# Substitutions in a nanobody designed against an Enterococcus faecalis Ltp family lipoprotein

Target, Ltp family lipoprotein (possibly a single domain): MEYTNAKIKAEEYINHSSFSKISLYKQLQYEKFSDEAANFAVENISTNWNKQAVNKAKEYMESMDISKEKLKDQLLYEGFTDSEITYALNNI

Starting nanobody (both chains numbered sequentially): EVQLVESGGGLVQAGGSLRLSCVASGIDISDDELAWYRQPPGNERDWVATIYKVLKQYADSVKGRFTVSRDNAKNTLYLQMNSLEPEDTATYYCWDEDELIWGQGTLVTVSS

Modelled complex:
């Protein structure tokens, strides 16, 4: 029940915004899901984490006058992995 | 005062295993976001693995071979490295994202 509810909530979040895996995990903890339920949700959600990084990068580019190097720093702050960031910077 | 100290590096043959430790002093690393990075000779520092609570993430190059873990009672972060390859040769660093501190590094050399 809690595990399934955490996954449903995670899906709701990614339908409205873009997240790294760890930022979504932290959002589920804000919702008071257990560590294990939050982990289940982010490990079993059907999403492309590279695409999430691309989408977050585009959000920054649309809202800010931002250099590529500063964009890399922002994606690191958001919790994306190095491979996701590399993918994002190559696909914007 | 506050420091992270890595140990467990050394020379190992390809296919071998090593276990790295990172002991924290001056801070409590329980519930911190912790990571392992590595710097191959002459290259930039690359992300290897992250642990936060029960969530673990790995670089694609090490998935299935490396395992990150922690022992909060010992205030210690671990990296179990199996099926080592020459490409894993690097200085390995631990990183505490919450405290923004690096360890001093431990050298791993994998010979063919």
């Amino acid at each position: 029940m809690e595990y399934t509810n955490a996954k449903i909530k995670a899906e709701e979040y990614i339908n409205h915004s873009s997240f790294s895996k760890i930022s979504l995990y932290k959002q589920l903890q804000y919702e008071k899901f257990s560590d294990e339920a939050a982990n289940f949700a982010v490990e079993n959600i059907s999403t492309n984490w590279n695409k999430q990084a691309v989408n977050k990068a585009k959000e920054y580019m649309e809202s800010m006058d931002i250099s590529k190097e500063k964009l890399k720093d922002q994606l690191l702050y958001e919790g994306f992995t190095d491979s996701e960031i590399t993918y994002a910077l190559n696909n914007i | 005062e506050v420091q992270l100290v890595e140990s467990g590096g050394g020379l190992v043959q390809a296919g071998g295993s090593l276990r790295l430790s990172c002991v924290a002093s001056g801070i409590d690393i329980s519930d911190d976001e912790l990571a392992w990075y590595r710097q191959p000779p002459g290259n930039e520092r690359d992300w290897v693995a992250t642990i936060y609570k029960v969530l673990k993430q790995y670089a694609d190059s090490v998935k299935g071979r490396f395992t990150v873990s922690r022992d909060n009672a010992k205030n210690t972060l671990y990296l179990q490295m199996n099926s080592l390859e020459p490409e894993d040769t690097a200085t390995y660093y631990c990183w505490d994202e919450d405290e923004l501190i690096w360890g001093q590094g431990t050298l791993v050399t994998v010979s063919s």

All structures were computed, and every effect on binding is a prediction drawn from them rather than a measurement.

## 1. L55S/K56Y

L55S/K56Y was predicted to bind far more weakly than the starting design, the initial reference, and could not be confidently placed on the target. In CDR2, L55 had packed against target K21, I22 and Y25, while K56 only grazed target E43. Serine offers little nonpolar surface, although the two substitutions could not be separated here.

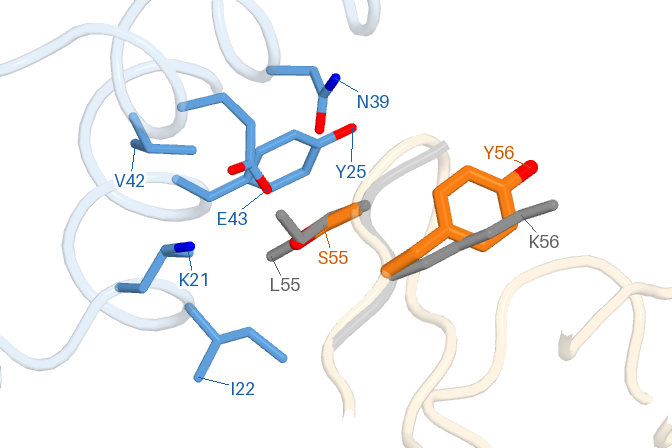
L55S/K56Y overlaid on the reference pose near target K21, I22, Y25 and E43, with old side chains gray, new ones orange and target residues blue. In every panel, a dashed line is a polar contact in that particular model; the text goes by what most predictions agree on, which may be fewer bonds.

## 2. K53R/L55Q

K53R/L55Q was expected to reduce affinity sharply, and its binding position was uncertain. K53, also in CDR2, had rested against target Y25 and D35. Arginine retained its charge, whereas glutamine put a polar amide in place of the leucine; either could have contributed.

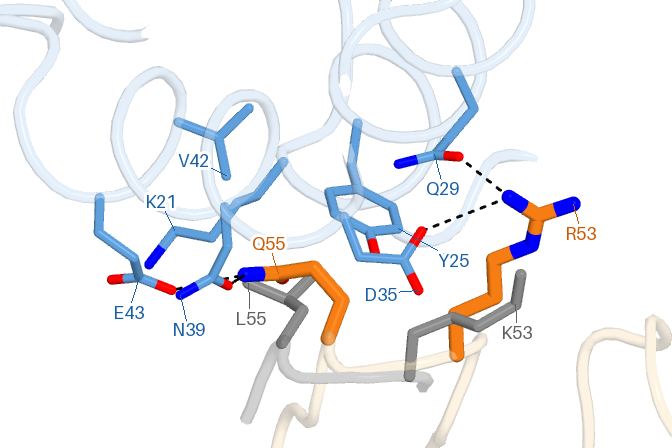
K53R/L55Q near target K21, Y25, D35 and V42.

## 3. L55G

L55G alone was predicted to weaken binding greatly, leaving no reliable pose. Glycine removes the side chain that had covered target K21, I22 and Y25 and makes the backbone more flexible. The result suggested that nonpolar packing here helped anchor CDR2.

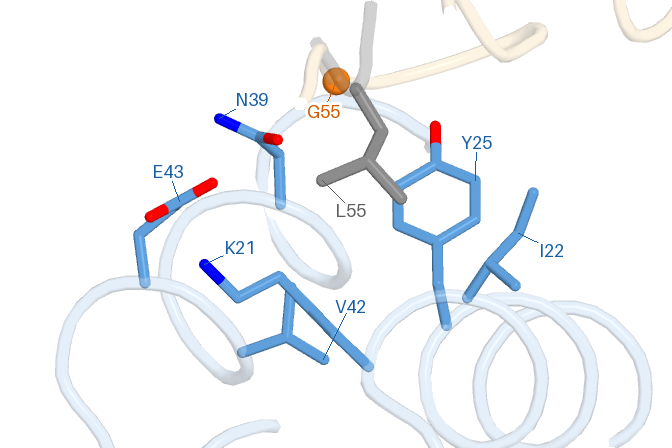
L55G overlaid on the reference pose near target K21, I22 and Y25.

## 4. K53H/Q57F

A large drop in affinity was expected for K53H/Q57F, whose pose was unresolved. Histidine shortened and largely neutralized the side chain beside target Y25 and D35, and phenylalanine replaced the CDR2 glutamine that had packed on target K21. Their individual effects were unknown.

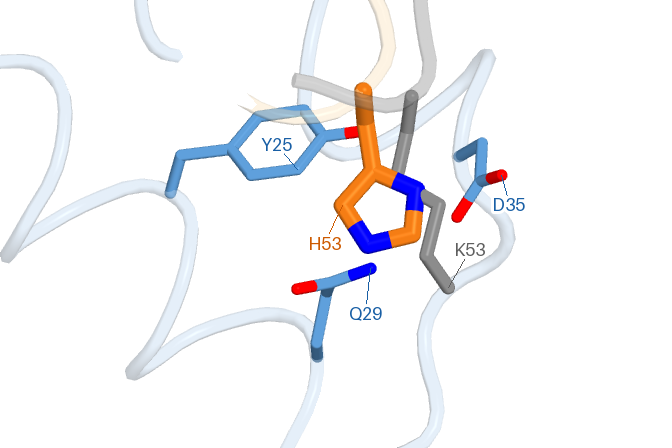
The K53H substitution near target Y25, Q29 and D35.

## 5. K53D

K53D was predicted to bind much more weakly, again without a dependable pose. Aspartate may have been repelled by target D35, and it lacks the long aliphatic stem with which lysine can lie against target Y25.

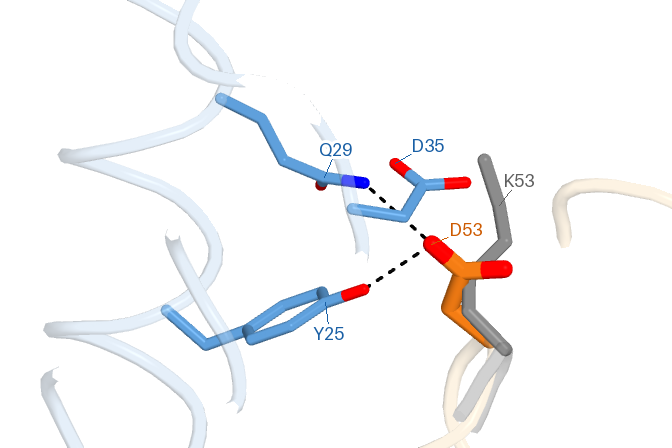
K53D near target Y25, Q29 and D35.

## 6. K53H/L55V

K53H/L55V was expected to reduce affinity markedly, and no clear binding mode emerged. Both original residues had contacted target Y25. Valine is hydrophobic but may have been too short to replace leucine, though the histidine could equally have been responsible.

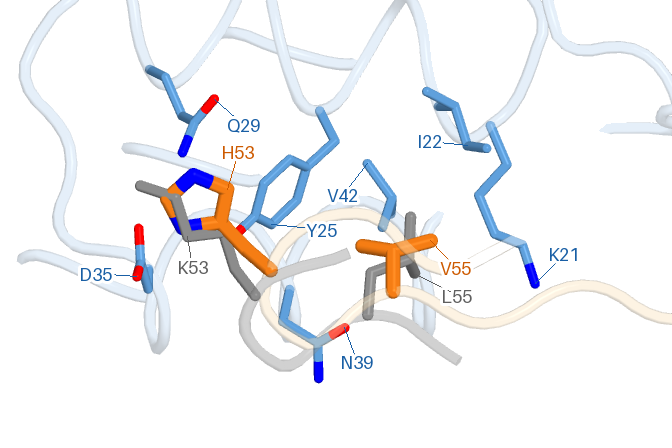
K53H/L55V near target I22, Y25, D35 and V42.

## 7. E33I/V54I

E33I/V54I was predicted to bind more tightly and became the reference. In CDR1, I33 kept the packing on target I22 but gave up the salt bridge from E33 to target K26. In CDR2, V54 had packed on target Y25, D35 and N39, and the larger I54 lay against D35, E36 and N39.

Elsewhere, framework Y37 gained contact with target D82, binder L55 with target E43, and binder Q57 with target T81, while binder K53 lost contact with target D35. Better nonpolar fit plausibly outweighed the lost salt bridge, but neither substitution could be credited alone.

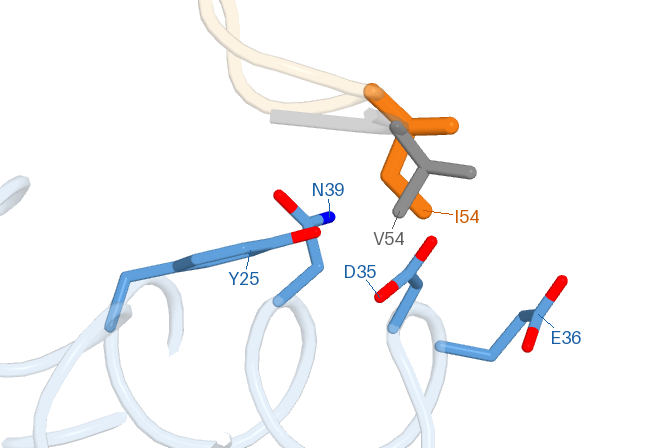
The V54I substitution near target Y25, D35, E36 and N39.

## 8. L55R/Q57E

Relative to the new reference, L55R/Q57E was predicted to bind far more weakly and lacked a trustworthy pose. L55 had packed on target K21, I22, Y25, V42 and E43, and Q57 on target K21 and T81. The new charges could in principle have paired with target E43 and K21, but apparently did not make up for what was lost.

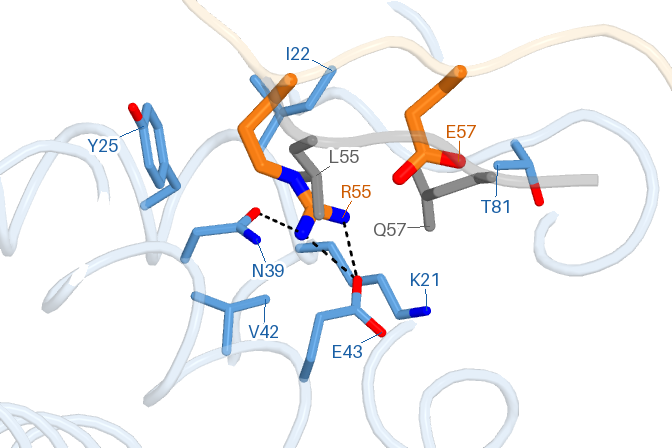
L55R/Q57E near target K21, Y25, E43 and T81.

## 9. Y52R/E97M

Y52R/E97M was expected to reduce affinity severely, with its placement left in doubt. Y52 in CDR2 had packed on target I22, Y25 and K26 and hydrogen-bonded to target Q29, whereas E97 in CDR3 only brushed target L76, Y77 and G79. Loss of the tyrosine seemed the likelier cause, although it was not tested alone.

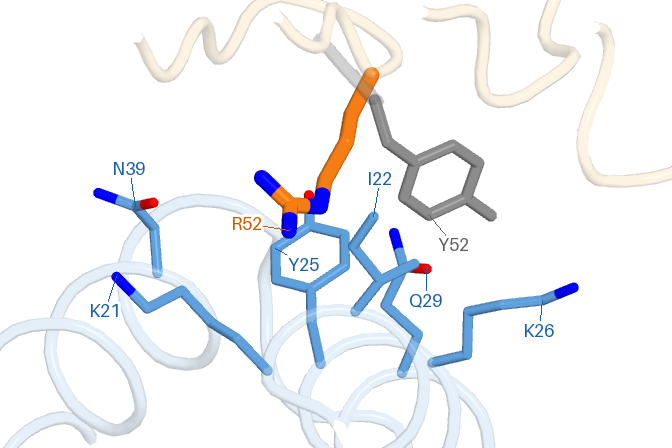
The Y52R substitution near target I22, Y25, K26 and Q29.

## 10. T50F/Y52N

Much weaker binding was predicted for T50F/Y52N, which also could not be positioned reliably. T50 in CDR2 had made only marginal contact with target I22. Phenylalanine may have crowded that spot, or asparagine may have been too small to supply the tyrosine's packing and reach target Q29.

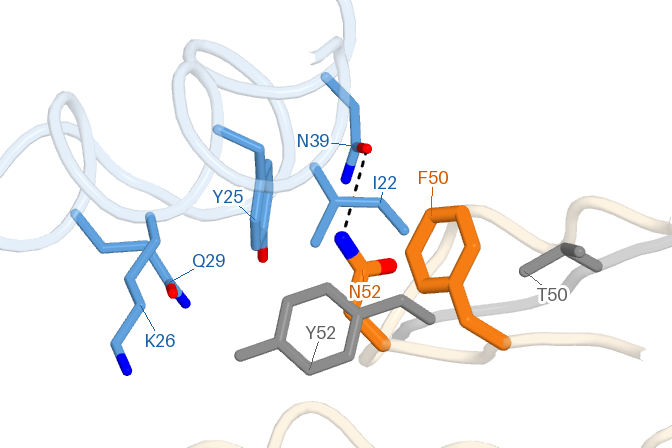
T50F/Y52N near target I22, Y25, K26 and Q29.

## 11. K56Y

K56Y alone was expected to reduce affinity greatly. Like lysine, the tyrosine scarcely touched target E43, so its own contacts did not explain the result. Binder Q57 shifted from target K21 to I22, and the packing of binder Y37 on target D82 and binder L55 on target E43 disappeared, suggesting an indirect effect on how the loop sat.

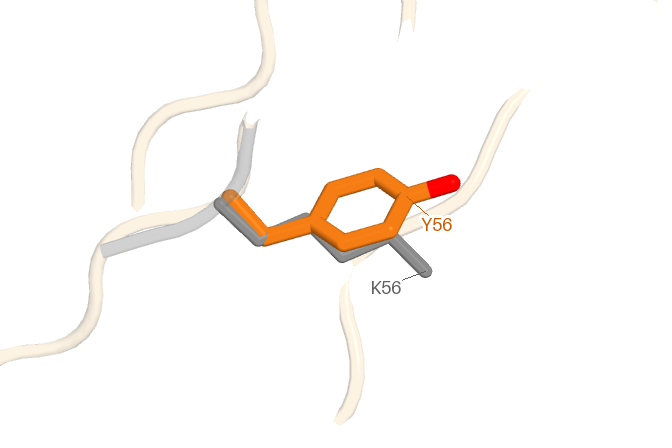
K56Y, with no target residue close enough to be drawn.

## 12. I33Y

I33Y was predicted to bind more weakly. Tyrosine still packed on target I22, and binder Q57 gained contact with that residue, but binder Y37 and L55 lost their contacts with target D82 and E43, respectively. The bulkier ring may have nudged the nanobody out of its closer fit.

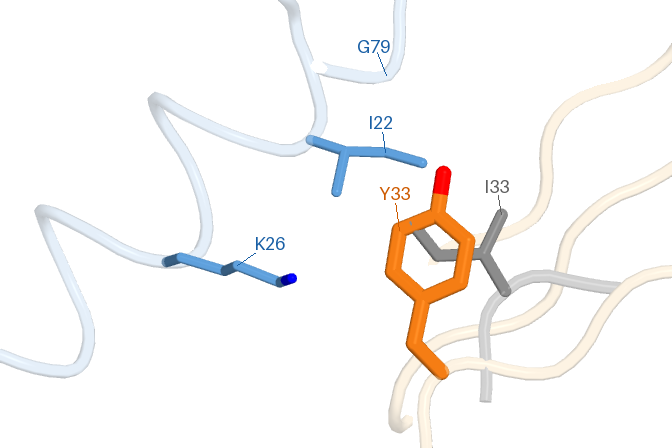
I33Y near target I22, K26 and G79.

## 13. Q57R

Q57R was expected to cause a large reduction in affinity. Arginine kept the contact with target K21, exchanged target T81 for I22, and formed a salt bridge with target E84. These contacts did not readily explain the loss, but they showed that a new ion pair need not improve a design.

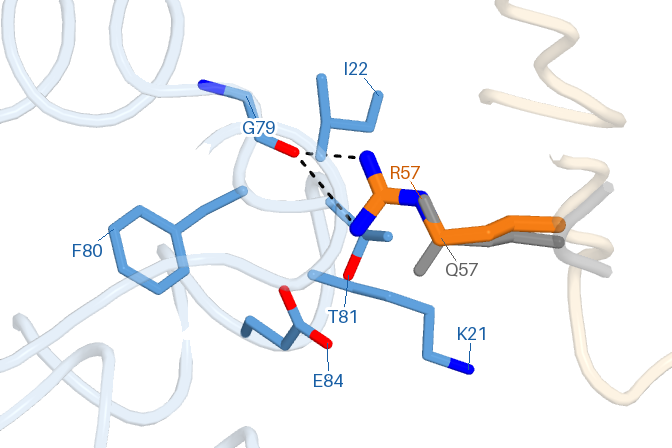
Q57R near target K21, I22, T81 and E84.

## 14. L55R

On its own, L55R was predicted to bind much more weakly, and its pose remained undetermined. The substitution was therefore damaging even without Q57E. A charged group probably suited the nonpolar surface of target I22, Y25 and V42 poorly, despite the nearby target E43.

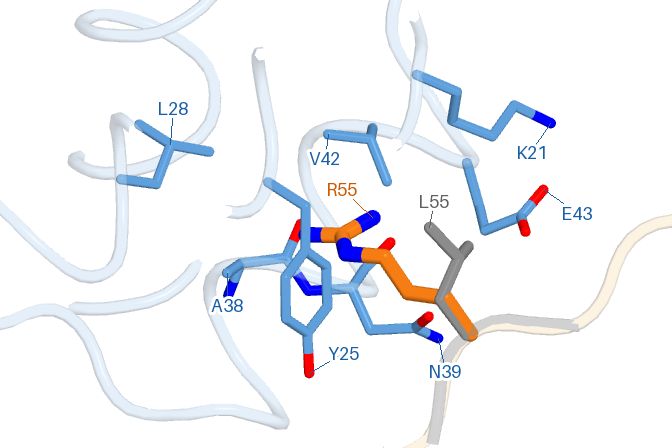
L55R overlaid on the reference pose near target K21, Y25, V42 and E43.

## 15. Y52Q/L55W

Y52Q/L55W was expected to reduce affinity steeply and yielded no convincing pose. Both original side chains had packed on target I22 and Y25. Glutamine removed an aromatic ring and tryptophan may have been too large, but their effects could not be distinguished.

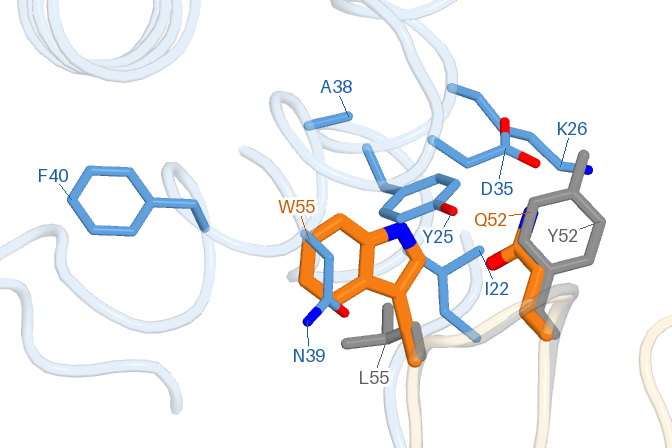
Y52Q/L55W overlaid on the reference pose near target I22, Y25, K26 and N39.

## 16. L55F

L55F was predicted to leave affinity essentially unchanged, and leucine was retained. Phenylalanine preserved the packing on target K21, I22, Y25 and V42, though not E43. Binder Y37 and W47 no longer packed on target D82, and binder Y52 lost its hydrogen bond to target Q29. The ring's hydrophobic surface may have offset these losses.

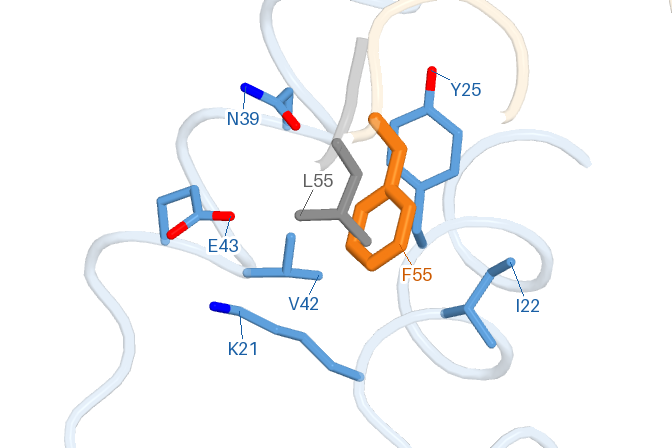
L55F near target K21, I22, Y25 and V42.

## 17. E97N

E97N was expected to enhance affinity and was carried forward into the reference. Where glutamate had only skimmed target L76, Y77 and G79, asparagine formed a hydrogen bond to the backbone of L76. Its amide can donate a hydrogen bond to a backbone carbonyl, which a carboxylate cannot, and this probably accounted for the gain.

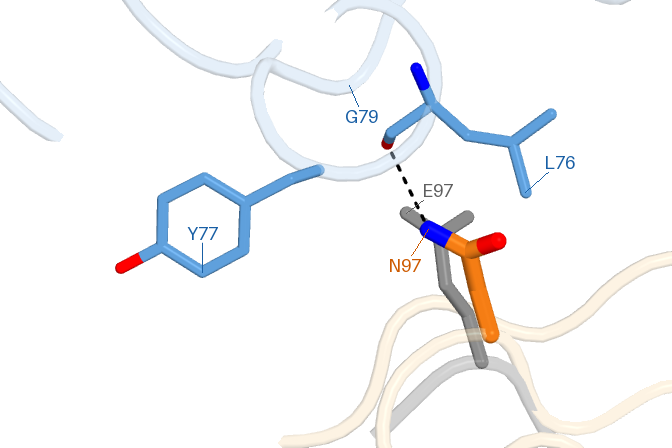
E97N near target L76, Y77 and G79.

## 18. I54T

I54T was predicted to bind more weakly and was not retained. In the reference, I54 packed on target Y25, D35, E36 and N39, whereas threonine only grazed Y25 and N39. The smaller, more polar side chain apparently left this helical surface less well covered.

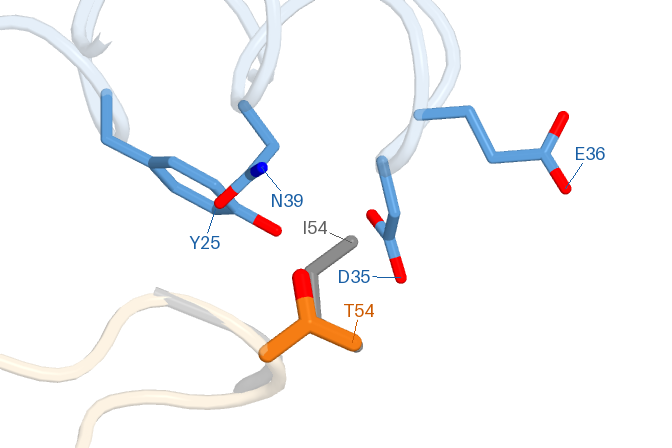
I54T near target Y25, D35, E36 and N39.

## Final design and target preferences

The best design, E33I/V54I/E97N, was predicted to bind far more tightly than the starting nanobody, although its modeled interface was only moderately certain.

Final nanobody: EVQLVESGGGLVQAGGSLRLSCVASGIDISDDILAWYRQPPGNERDWVATIYKILKQYADSVKGRFTVSRDNAKNTLYLQMNSLEPEDTATYYCWDNDELIWGQGTLVTVSS

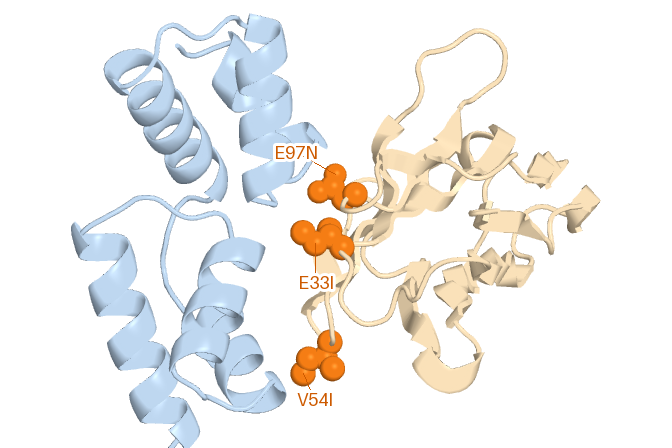
The final complex, with the target pale blue, the binder pale orange and the E33I/V54I/E97N side chains as orange spheres.

The predictions favored an interface carried mainly by CDR2 packing on the target helices around I22 and Y25. Binder position 55 needed a sizable hydrophobic side chain, leucine or phenylalanine, rather than glycine or arginine. Position 54 favored isoleucine over threonine against target D35, E36 and N39, and position 33 favored isoleucine over tyrosine beside target I22. Binder Y52 supplied aromatic packing and a hydrogen bond to target Q29, and appeared worth keeping, although it was only replaced in combination.

Beyond this core, the predictions favored a neutral amide at binder position 97 to engage the target L76 backbone. Framework Y37 and W47, never varied, packed on target D82, with Y37 also hydrogen-bonding to it and W47 reaching target T81. Binder K53, K56 and Q57 were best left in place, avoiding in particular aspartate at 53, tyrosine at 56 and arginine at 57. Overall, close nonpolar fit and a well-placed hydrogen bond were favored over added charge.